# A nanobody against the tRNA-binding domain of methionine–tRNA ligase

The site on this domain, from *Clostridium acetobutylicum*, poses a mixed chemical problem. Leucines and methionines lie among lysines, aspartates and exposed strand backbone, so a binder has to cover a greasy surface while accommodating the polar groups around it.

Target sequence: DVDKLDLRVVKVLECEPVKKSKKLLKLKVELGGEERQVLSGISQFYKPEDLIGKKVVLVANLKPAKLMGQLSQGMILAVATDDDSKLYTLDIPEDIPTGSIVR

Starting nanobody: QVQLVESGGGSVQAGGSLRLSCAASGSISSFNLKAWFRQAPGKGREGVAVIDSDGTELDAVKGRFTISQDNAKNTLYLQMNSLKPEDTAMYYCAATTRRYSLYGFSRLDRWDYWGQGTQVTVSS

Computed backbone of the complex, before any changes:
């Protein structure tokens, strides 16, 4: 159900690869004045410099989890082809504030 | 036809450790995702940990449980440390060939194969 997901606009402040992982990026994102650490398995499609400064969509109400021992406080939404040959985040224009609700 | 068989369950005192195993009749490396679930009496089945074919793992039990796989032995493991009475449950392994995100792995409809379970009982 879409109504059970809390989808928010966030801005990527920091991004770095996760050691011992070929696909995880560790992001620090801004969510309406707060910061969260989020892990995302998109490093094969994005370099850190491609993500820093971008506004993307976060699933903000997942229970925290550890991926490869690192705390993750949400999931970045992305779309991909069925064969995973292409993947894109859902990009938001700069004039939409972080913390904005996707509705 | 793939069969998953759990073992290693049993009774243990609070604070103890157990290691669960899940033997697969086919190649475990052919599955995109493998996971452990648990179900306490009167509760729904919930995800405990998941691992993908690249070795990326996600843990839902606050770092006390570690999932791992040994492709040569076709076996999935769950190392359970610092056990608490609330960890008492039937534990199941599950697998799917589908390419799902590790997030949301607790959705039961995503899993193609299930074991019959092994009981873990933690006494205070």
């Amino acid at each position: 159900d879409v109504d059970k997901l809390d989808l928010r606009v966030v801005k990527v402040l920091e991004c770095e690869p996760v050691k011992k992982s070929k696909k995880l990026l560790k992001l620090k994102v801004e969510l309406g004045g707060e910061e969260r650490q989020v892990l995302s398995g998109i490093s094969q499609f994005y370099k850190p410099e491609d993500l820093i400064g971008k506004k993307v969509v976060l699933v903000a109400n997942l229970k925290p989890a550890k991926l490869m021992g690192q705390l993750s406080q949400g999931m970045i939404l992305a779309v991909a082809t069925d064969d995973d040959s292409k993947l894109y985040t859902l990009d938001i224009p700069e004039d939409i504030p972080t913390g904005s609700i996707v509705r | 036809q793939v069969q998953l068989v759990e073992s290693g369950g049993g009774s243990v005192q609070a604070g103890g450790s157990l290691r669960l195993s899940c033997a697969a009749s086919g190649s475990i490396s052919s599955f995109n995702l493998k996971a452990w679930f648990r179900q306490a009496p009167g509760k729904g089945r919930e995800g405990v940990a998941v691992i993908d074919s690249d070795g990326t793992e996600l843990d839902a039990v606050k770092g006390r449980f570690t999932i791992s796989q040994d492709n040569a032995k076709n076996t999935l493991y769950l190392q359970m440390n610092s056990l608490k009475p609330e960890d008492t449950a039937m534990y199941y392994c599950a697998a799917t060939t589908r390419r799902y995100s590790l997030y949301g792995f607790s959705r039961l409809d995503r899993w193609d194969y299930w074991g019959q379970g092994t009981q873990v009982t933690v006494s205070s």

Every structure and outcome here reflects a computational prediction of the interface, not a laboratory result. Numbering is sequential along each chain, without an antibody scheme, and all changes were to the binder.

The starting design engaged the target through two loops. CDR2 formed salt bridges with target K23 and ran alongside target K66 to M68, while CDR3 reached target D84 and the patch around target L62, L67 and M75.

## 1. L58A and Y103M

In CDR2, L58 had rested on target A65 and L67. In CDR3, Y103 had lain against target L62, L67, S72, G74 and M75, hydrogen bonding to S72 and the backbone of L39 and G74. Swapping in L58A and Y103M was predicted to give a stronger binder, which became the running best.

A58 touched only target L67. M103 gave up the hydrogen bonds but kept the packing and added target A65, while binder S101 and L102 gained contact with target M75 and L67, respectively. A flexible chain may have let CDR3 settle closer, though neither change was tested alone.

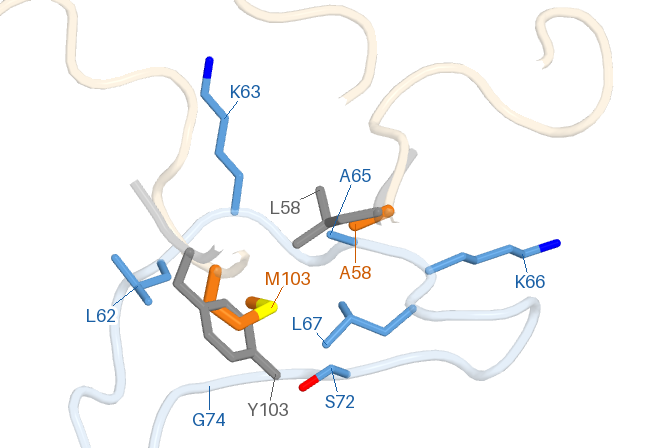
Y103M and L58A near target L62, A65, L67 and S72, with old side chains gray, new ones orange and target residues blue. In every panel, a dashed line is a polar contact in that particular model; only those that persist from model to model count as bonds in the text.

## 2. D52P and L102I

D52 in CDR2 had formed a salt bridge with target K23, and L102 in CDR3 had leaned on target L67. The variant carrying D52P and L102I was predicted to bind far less tightly than the running best.

It could not be placed reliably on the target. Proline removes the charge and restricts the backbone, while isoleucine moves a branch closer to the main chain, so either could have been responsible.

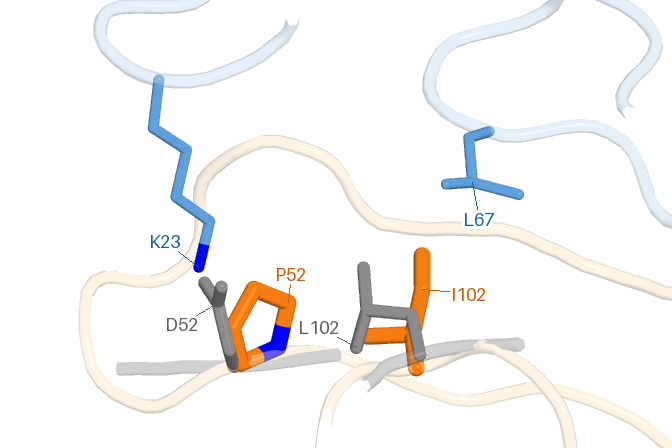
L102I and D52P laid onto the earlier design's pose, with target L67 and K23.

## 3. D54I and S101M

In the running best, D54 in CDR2 had only grazed target K23, and S101 had sat against target M75. The D54I and S101M variant was predicted to bind much less avidly.

No dependable pose emerged. Losing an acid near the lysine and crowding M75 were both plausible causes.

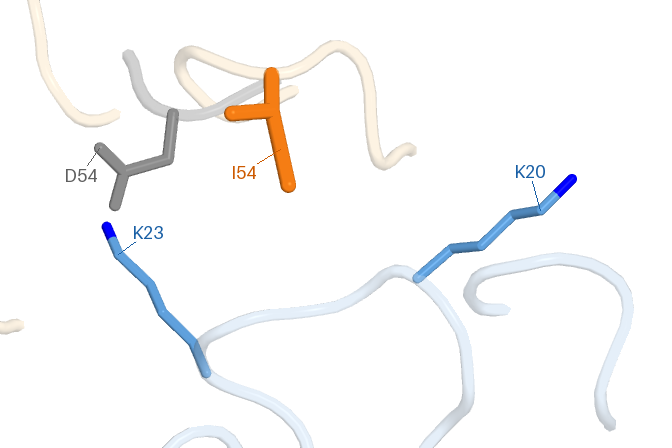
D54I beside target K20 and K23.

## 4. T56D

T56 in CDR2 had nestled against target K23, L24 and M68. With T56D, the binder was expected to bind more tightly, and the change was carried forward.

D56 kept the M68 contact and gained a hydrogen bond to target S21. A short carboxylate probably suited this spot because it could accept that bond in a loop rich in lysines.

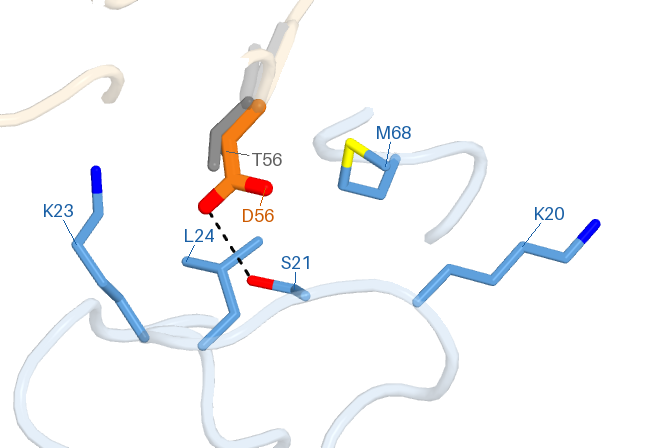
T56D among target K20, S21, K23, L24 and M68.

## 5. D59Y and M103F

D59 in CDR2 had made a main-chain hydrogen bond with target K66, and M103 had covered target L62, L67, S72, G74 and M75. Swapping in D59Y and M103F left a much weaker binder in the prediction.

Y59 kept the backbone bond, but F103 reached only target L67 and M75. Binder S101 lost target M75, while binder R99 picked up target D82 and D83. The rigid ring may have shifted CDR3, although a cost from Y59 could not be excluded.

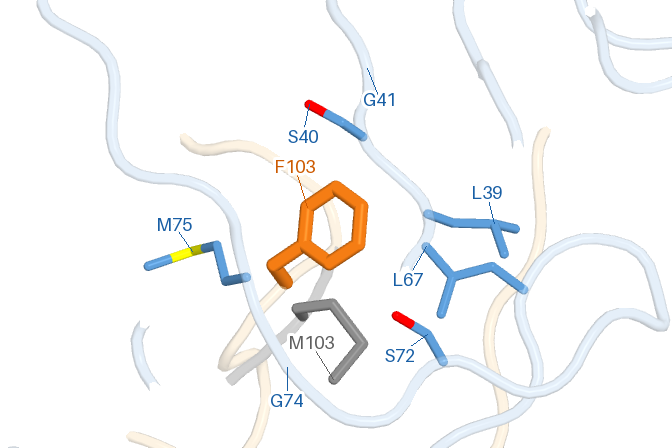
M103F near target L67, S72, G74 and M75.

## 6. R99Y and M103L

R99 in CDR3 had formed a salt bridge with target D84, and M103 had spanned the patch from target L62 to M75. Together, R99Y and M103L were predicted to weaken binding sharply against the running best.

Y99 merely brushed target K23 and D84, and L103 lost target L62 and G74. Binder S101 again left target M75, though binder D56 gained packing on target S21. The missing ion pair and leucine's shorter reach probably both mattered.

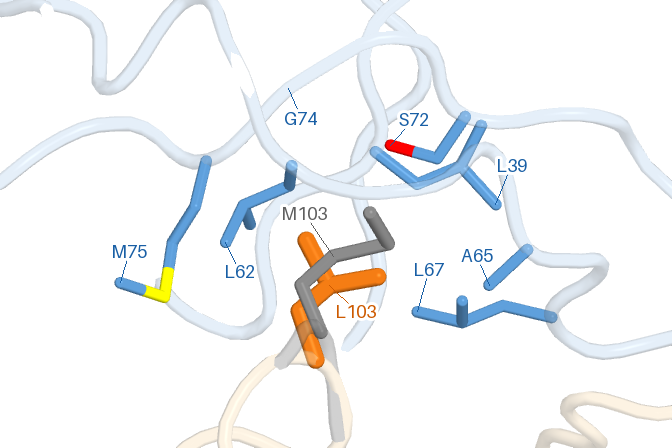
M103L near target L62, L67, S72, G74 and M75.

## 7. L102I

L102 had lain against target L67. The L102I variant was modelled as binding far less avidly than the running best.

I102 still touched L67, but its neighbors suffered: binder R99, S101 and M103 lost packing on target D84, M75 and L62, respectively. A new salt bridge from binder E46 to target K63 did not compensate. Branching next to the backbone apparently disturbed the loop, which could also account for variant 2.

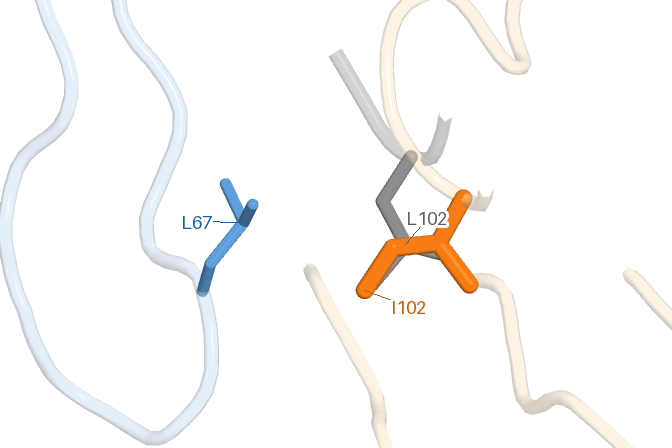
L102I beside target L67.

## 8. D56L and S101T

D56 had hydrogen bonded to target S21 and touched target M68, while S101 had met target M75. With D56L and S101T, the binder was expected to bind much less tightly.

Its position on the target was uncertain. Leucine could not replace the hydrogen bond, and threonine added a branch within CDR3, but their effects could not be separated.

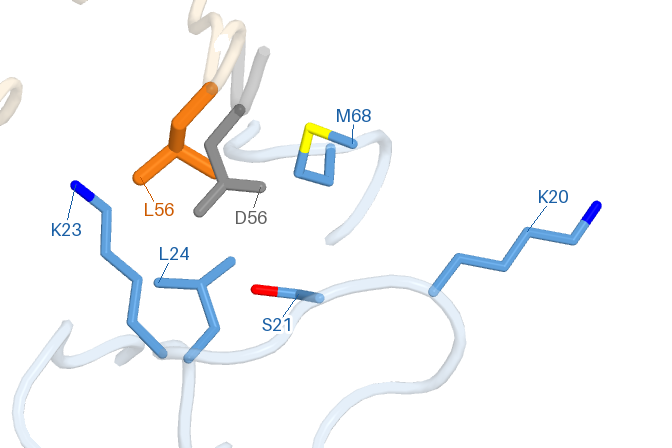
D56L among target S21, K23, L24 and M68.

## 9. D56R and D59L

D56 had been bonded to target S21, and D59 to the backbone of target K66. Swapping in D56R and D59L was predicted to leave a far weaker binder.

No convincing complex formed in the model. Arginine would have brought a long, positive side chain toward target K20, K22 and K23, a likely source of repulsion. The part played by L59 was unknown.

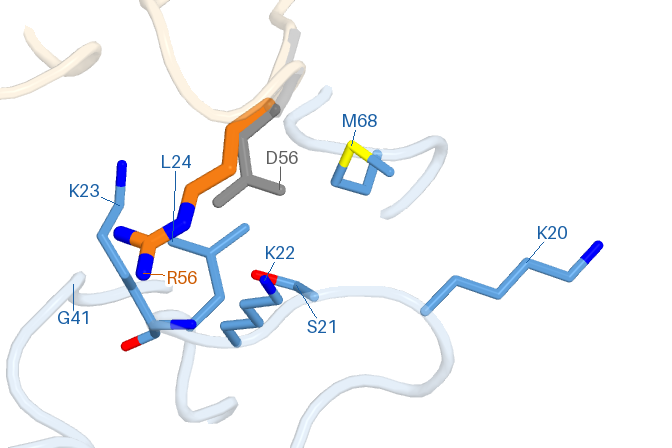
D56R laid onto the earlier design's pose, near target K20, S21, K22 and K23.

## 10. E57K and M103Y

E57 in CDR2 had paired its backbone with that of target M68, and M103 had covered target L67 and its surroundings. Taken together, E57K and M103Y gave a variant predicted to bind much less tightly than the running best.

K57 kept the backbone bond, and binder D56 gained packing on target S21. Y103 hydrogen bonded to the backbone of target K63 and S72 and reached A65, but lost L67, while binder S101 lost target M75. The ring may have fitted less well than methionine, or K57 may have been unwelcome near the target's lysines.

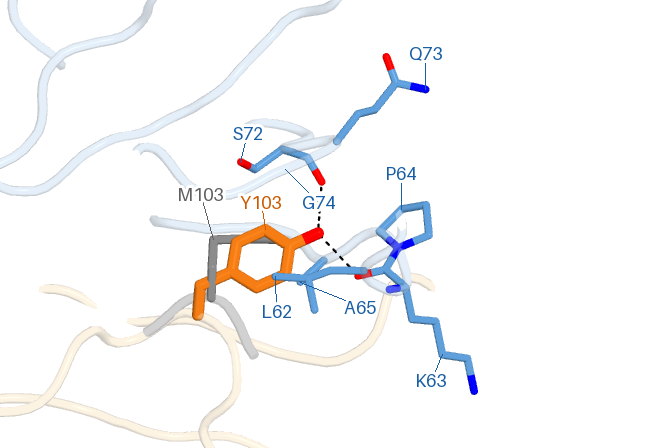
M103Y near target L62, K63, A65 and S72.

## 11. D52N

D52 had been paired with target K23 in a salt bridge. The D52N variant was predicted to bind far less avidly than the running best.

N52 held no lasting contact, and binder R99 came close to the similarly charged target K23. Asparagine is nearly the same shape as aspartate, so the missing negative charge was the probable cause.

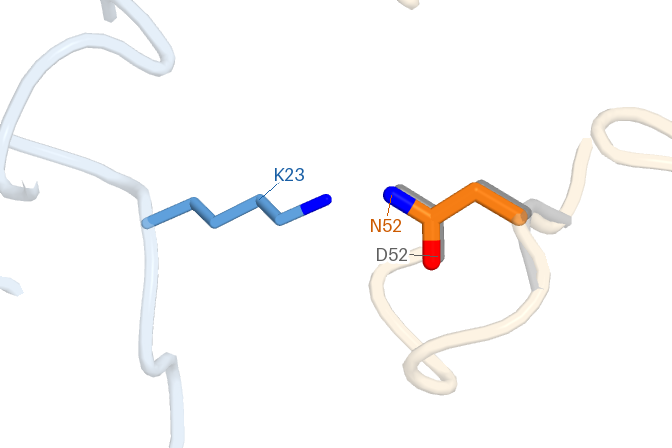
D52N beside target K23.

## 12. S101I

S101 had rested on target M75. With S101I, the binder was expected to bind much less tightly.

I101 still touched M75, so the contacts did not explain the drop. As the methionine and threonine variants had also fared poorly, the loop may have had little room here.

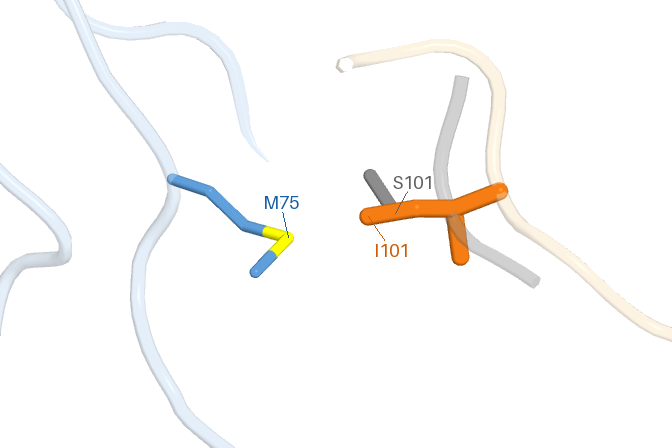
S101I beside target M75.

## 13. E57Q and D59Q

E57 and D59 had made main-chain hydrogen bonds with target M68 and K66, respectively. Swapping in E57Q and D59Q gave a binder predicted to be stronger, and it became the running best.

Both bonds survived, and V61 in the binder's framework added a backbone hydrogen bond to target K66. Neutral, polar side chains may have helped this stretch line up with the target's strand, but neither glutamine could be credited alone.

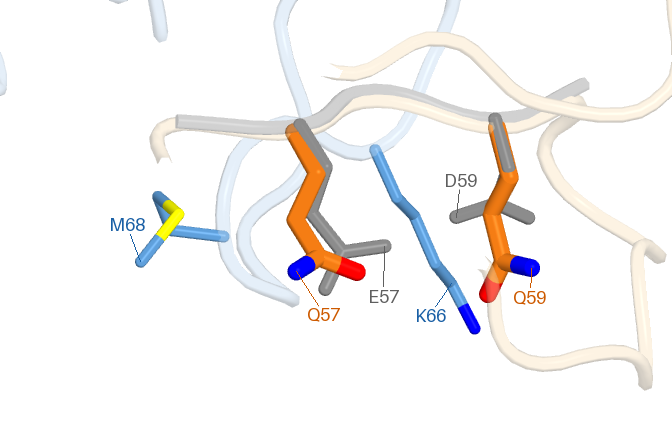
E57Q and D59Q alongside target M68 and K66.

## 14. R107K

R107 in CDR3 had made only glancing contact with target D3. Taken alone, the R107K variant was expected to bind about as tightly as the running best, and it was not kept.

K107 had no consistent partner on the target. A change that preserved charge at the rim of the interface presumably had little to disturb.

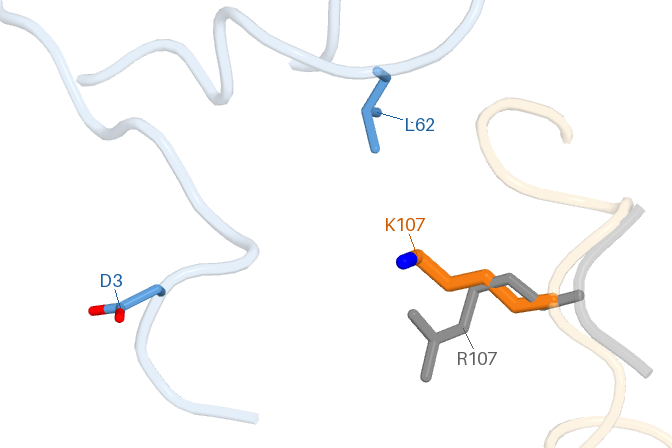
R107K near target D3 and L62.

## 15. D56N and S101D

In the running best, D56 had hydrogen bonded to target S21 and touched target L24 and M68, while S101 had contacted target M75. The D56N and S101D variant was predicted to bind less avidly.

N56 kept S21 and M68 but lost L24. D101 kept M75 and added a hydrogen bond to the backbone of target G41. Binder M103 traded target L67 for P64, and binder R99 approached target K23. Lost charge at 56 or a displaced CDR3 may have outweighed the new bond.

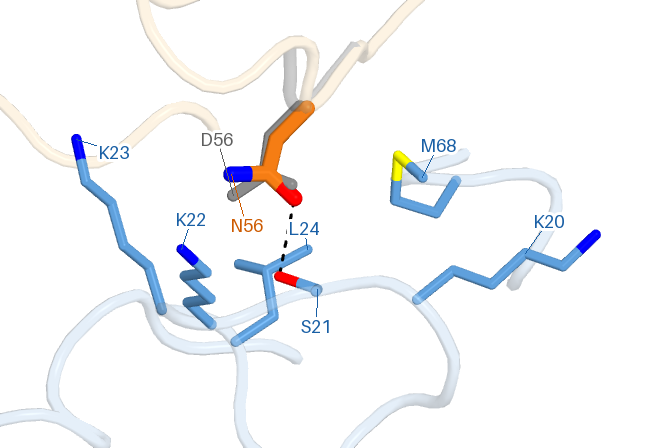
D56N among target S21, K23, L24 and M68.

## 16. D56E and A58T

D56 had sat against target S21, L24 and M68, and A58 against target L67. With D56E and A58T, the binder was expected to bind far less tightly.

The prediction settled on no trustworthy pose. Glutamate kept the charge but may have overshot S21, and threonine may have crowded L67.

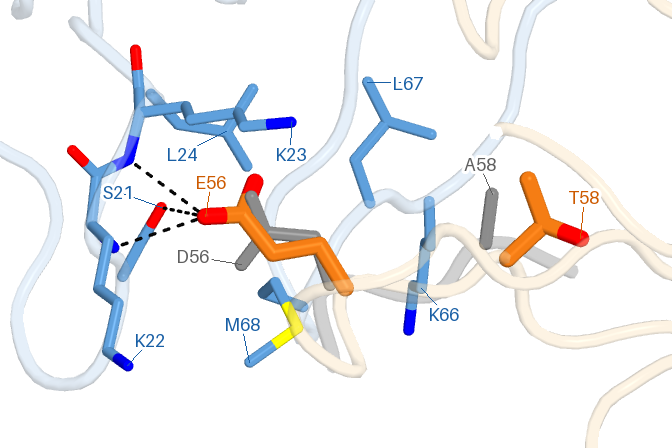
D56E and A58T near target S21, L24, L67 and M68.

## The best design

Variant 13 was the best overall, carrying T56D, E57Q, L58A, D59Q and Y103M. It was predicted to bind far better than the starting design, with a confidently modelled interface.

Final sequence: QVQLVESGGGSVQAGGSLRLSCAASGSISSFNLKAWFRQAPGKGREGVAVIDSDGDQAQAVKGRFTISQDNAKNTLYLQMNSLKPEDTAMYYCAATTRRYSLMGFSRLDRWDYWGQGTQVTVSS

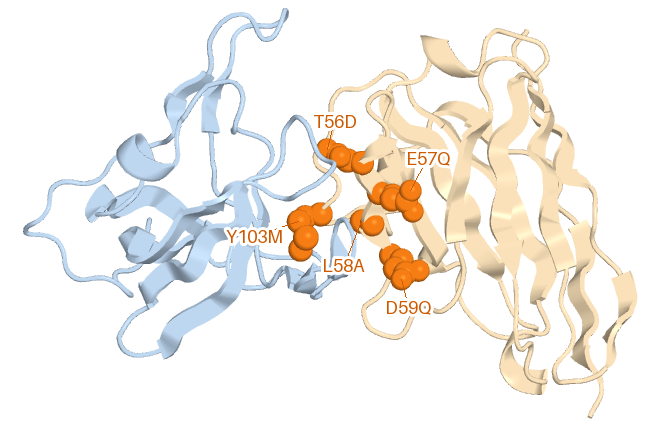
The final complex, with the target pale blue, the binder pale orange and side chains that differ from the start as orange spheres.

## What this target wants

The predictions favored short acids facing the target's lysine-rich loop: binder D52 and D54 paired with target K23, and binder D56 bonded to target S21. Single changes supported aspartate at 52 and 56. Along target K66 to M68, they favored backbone pairing through binder Q57, Q59 and V61, with a small alanine at 58, although these changes were only tested in pairs.

In CDR3, they favored a flexible methionine at 103 across the target's L62, L67 and M75 patch, leucine at 102 against target L67, a small serine at 101 against target M75, and arginine at 99 for target D84. Position 107 tolerated lysine as well as arginine.

The clearest things to avoid were neutralizing D52 and placing isoleucine at 101 or 102. With less certainty, since other changes accompanied them, the predictions also disfavored rings or leucine at 103, longer or hydrophobic side chains at 56, and added positive charge in CDR2.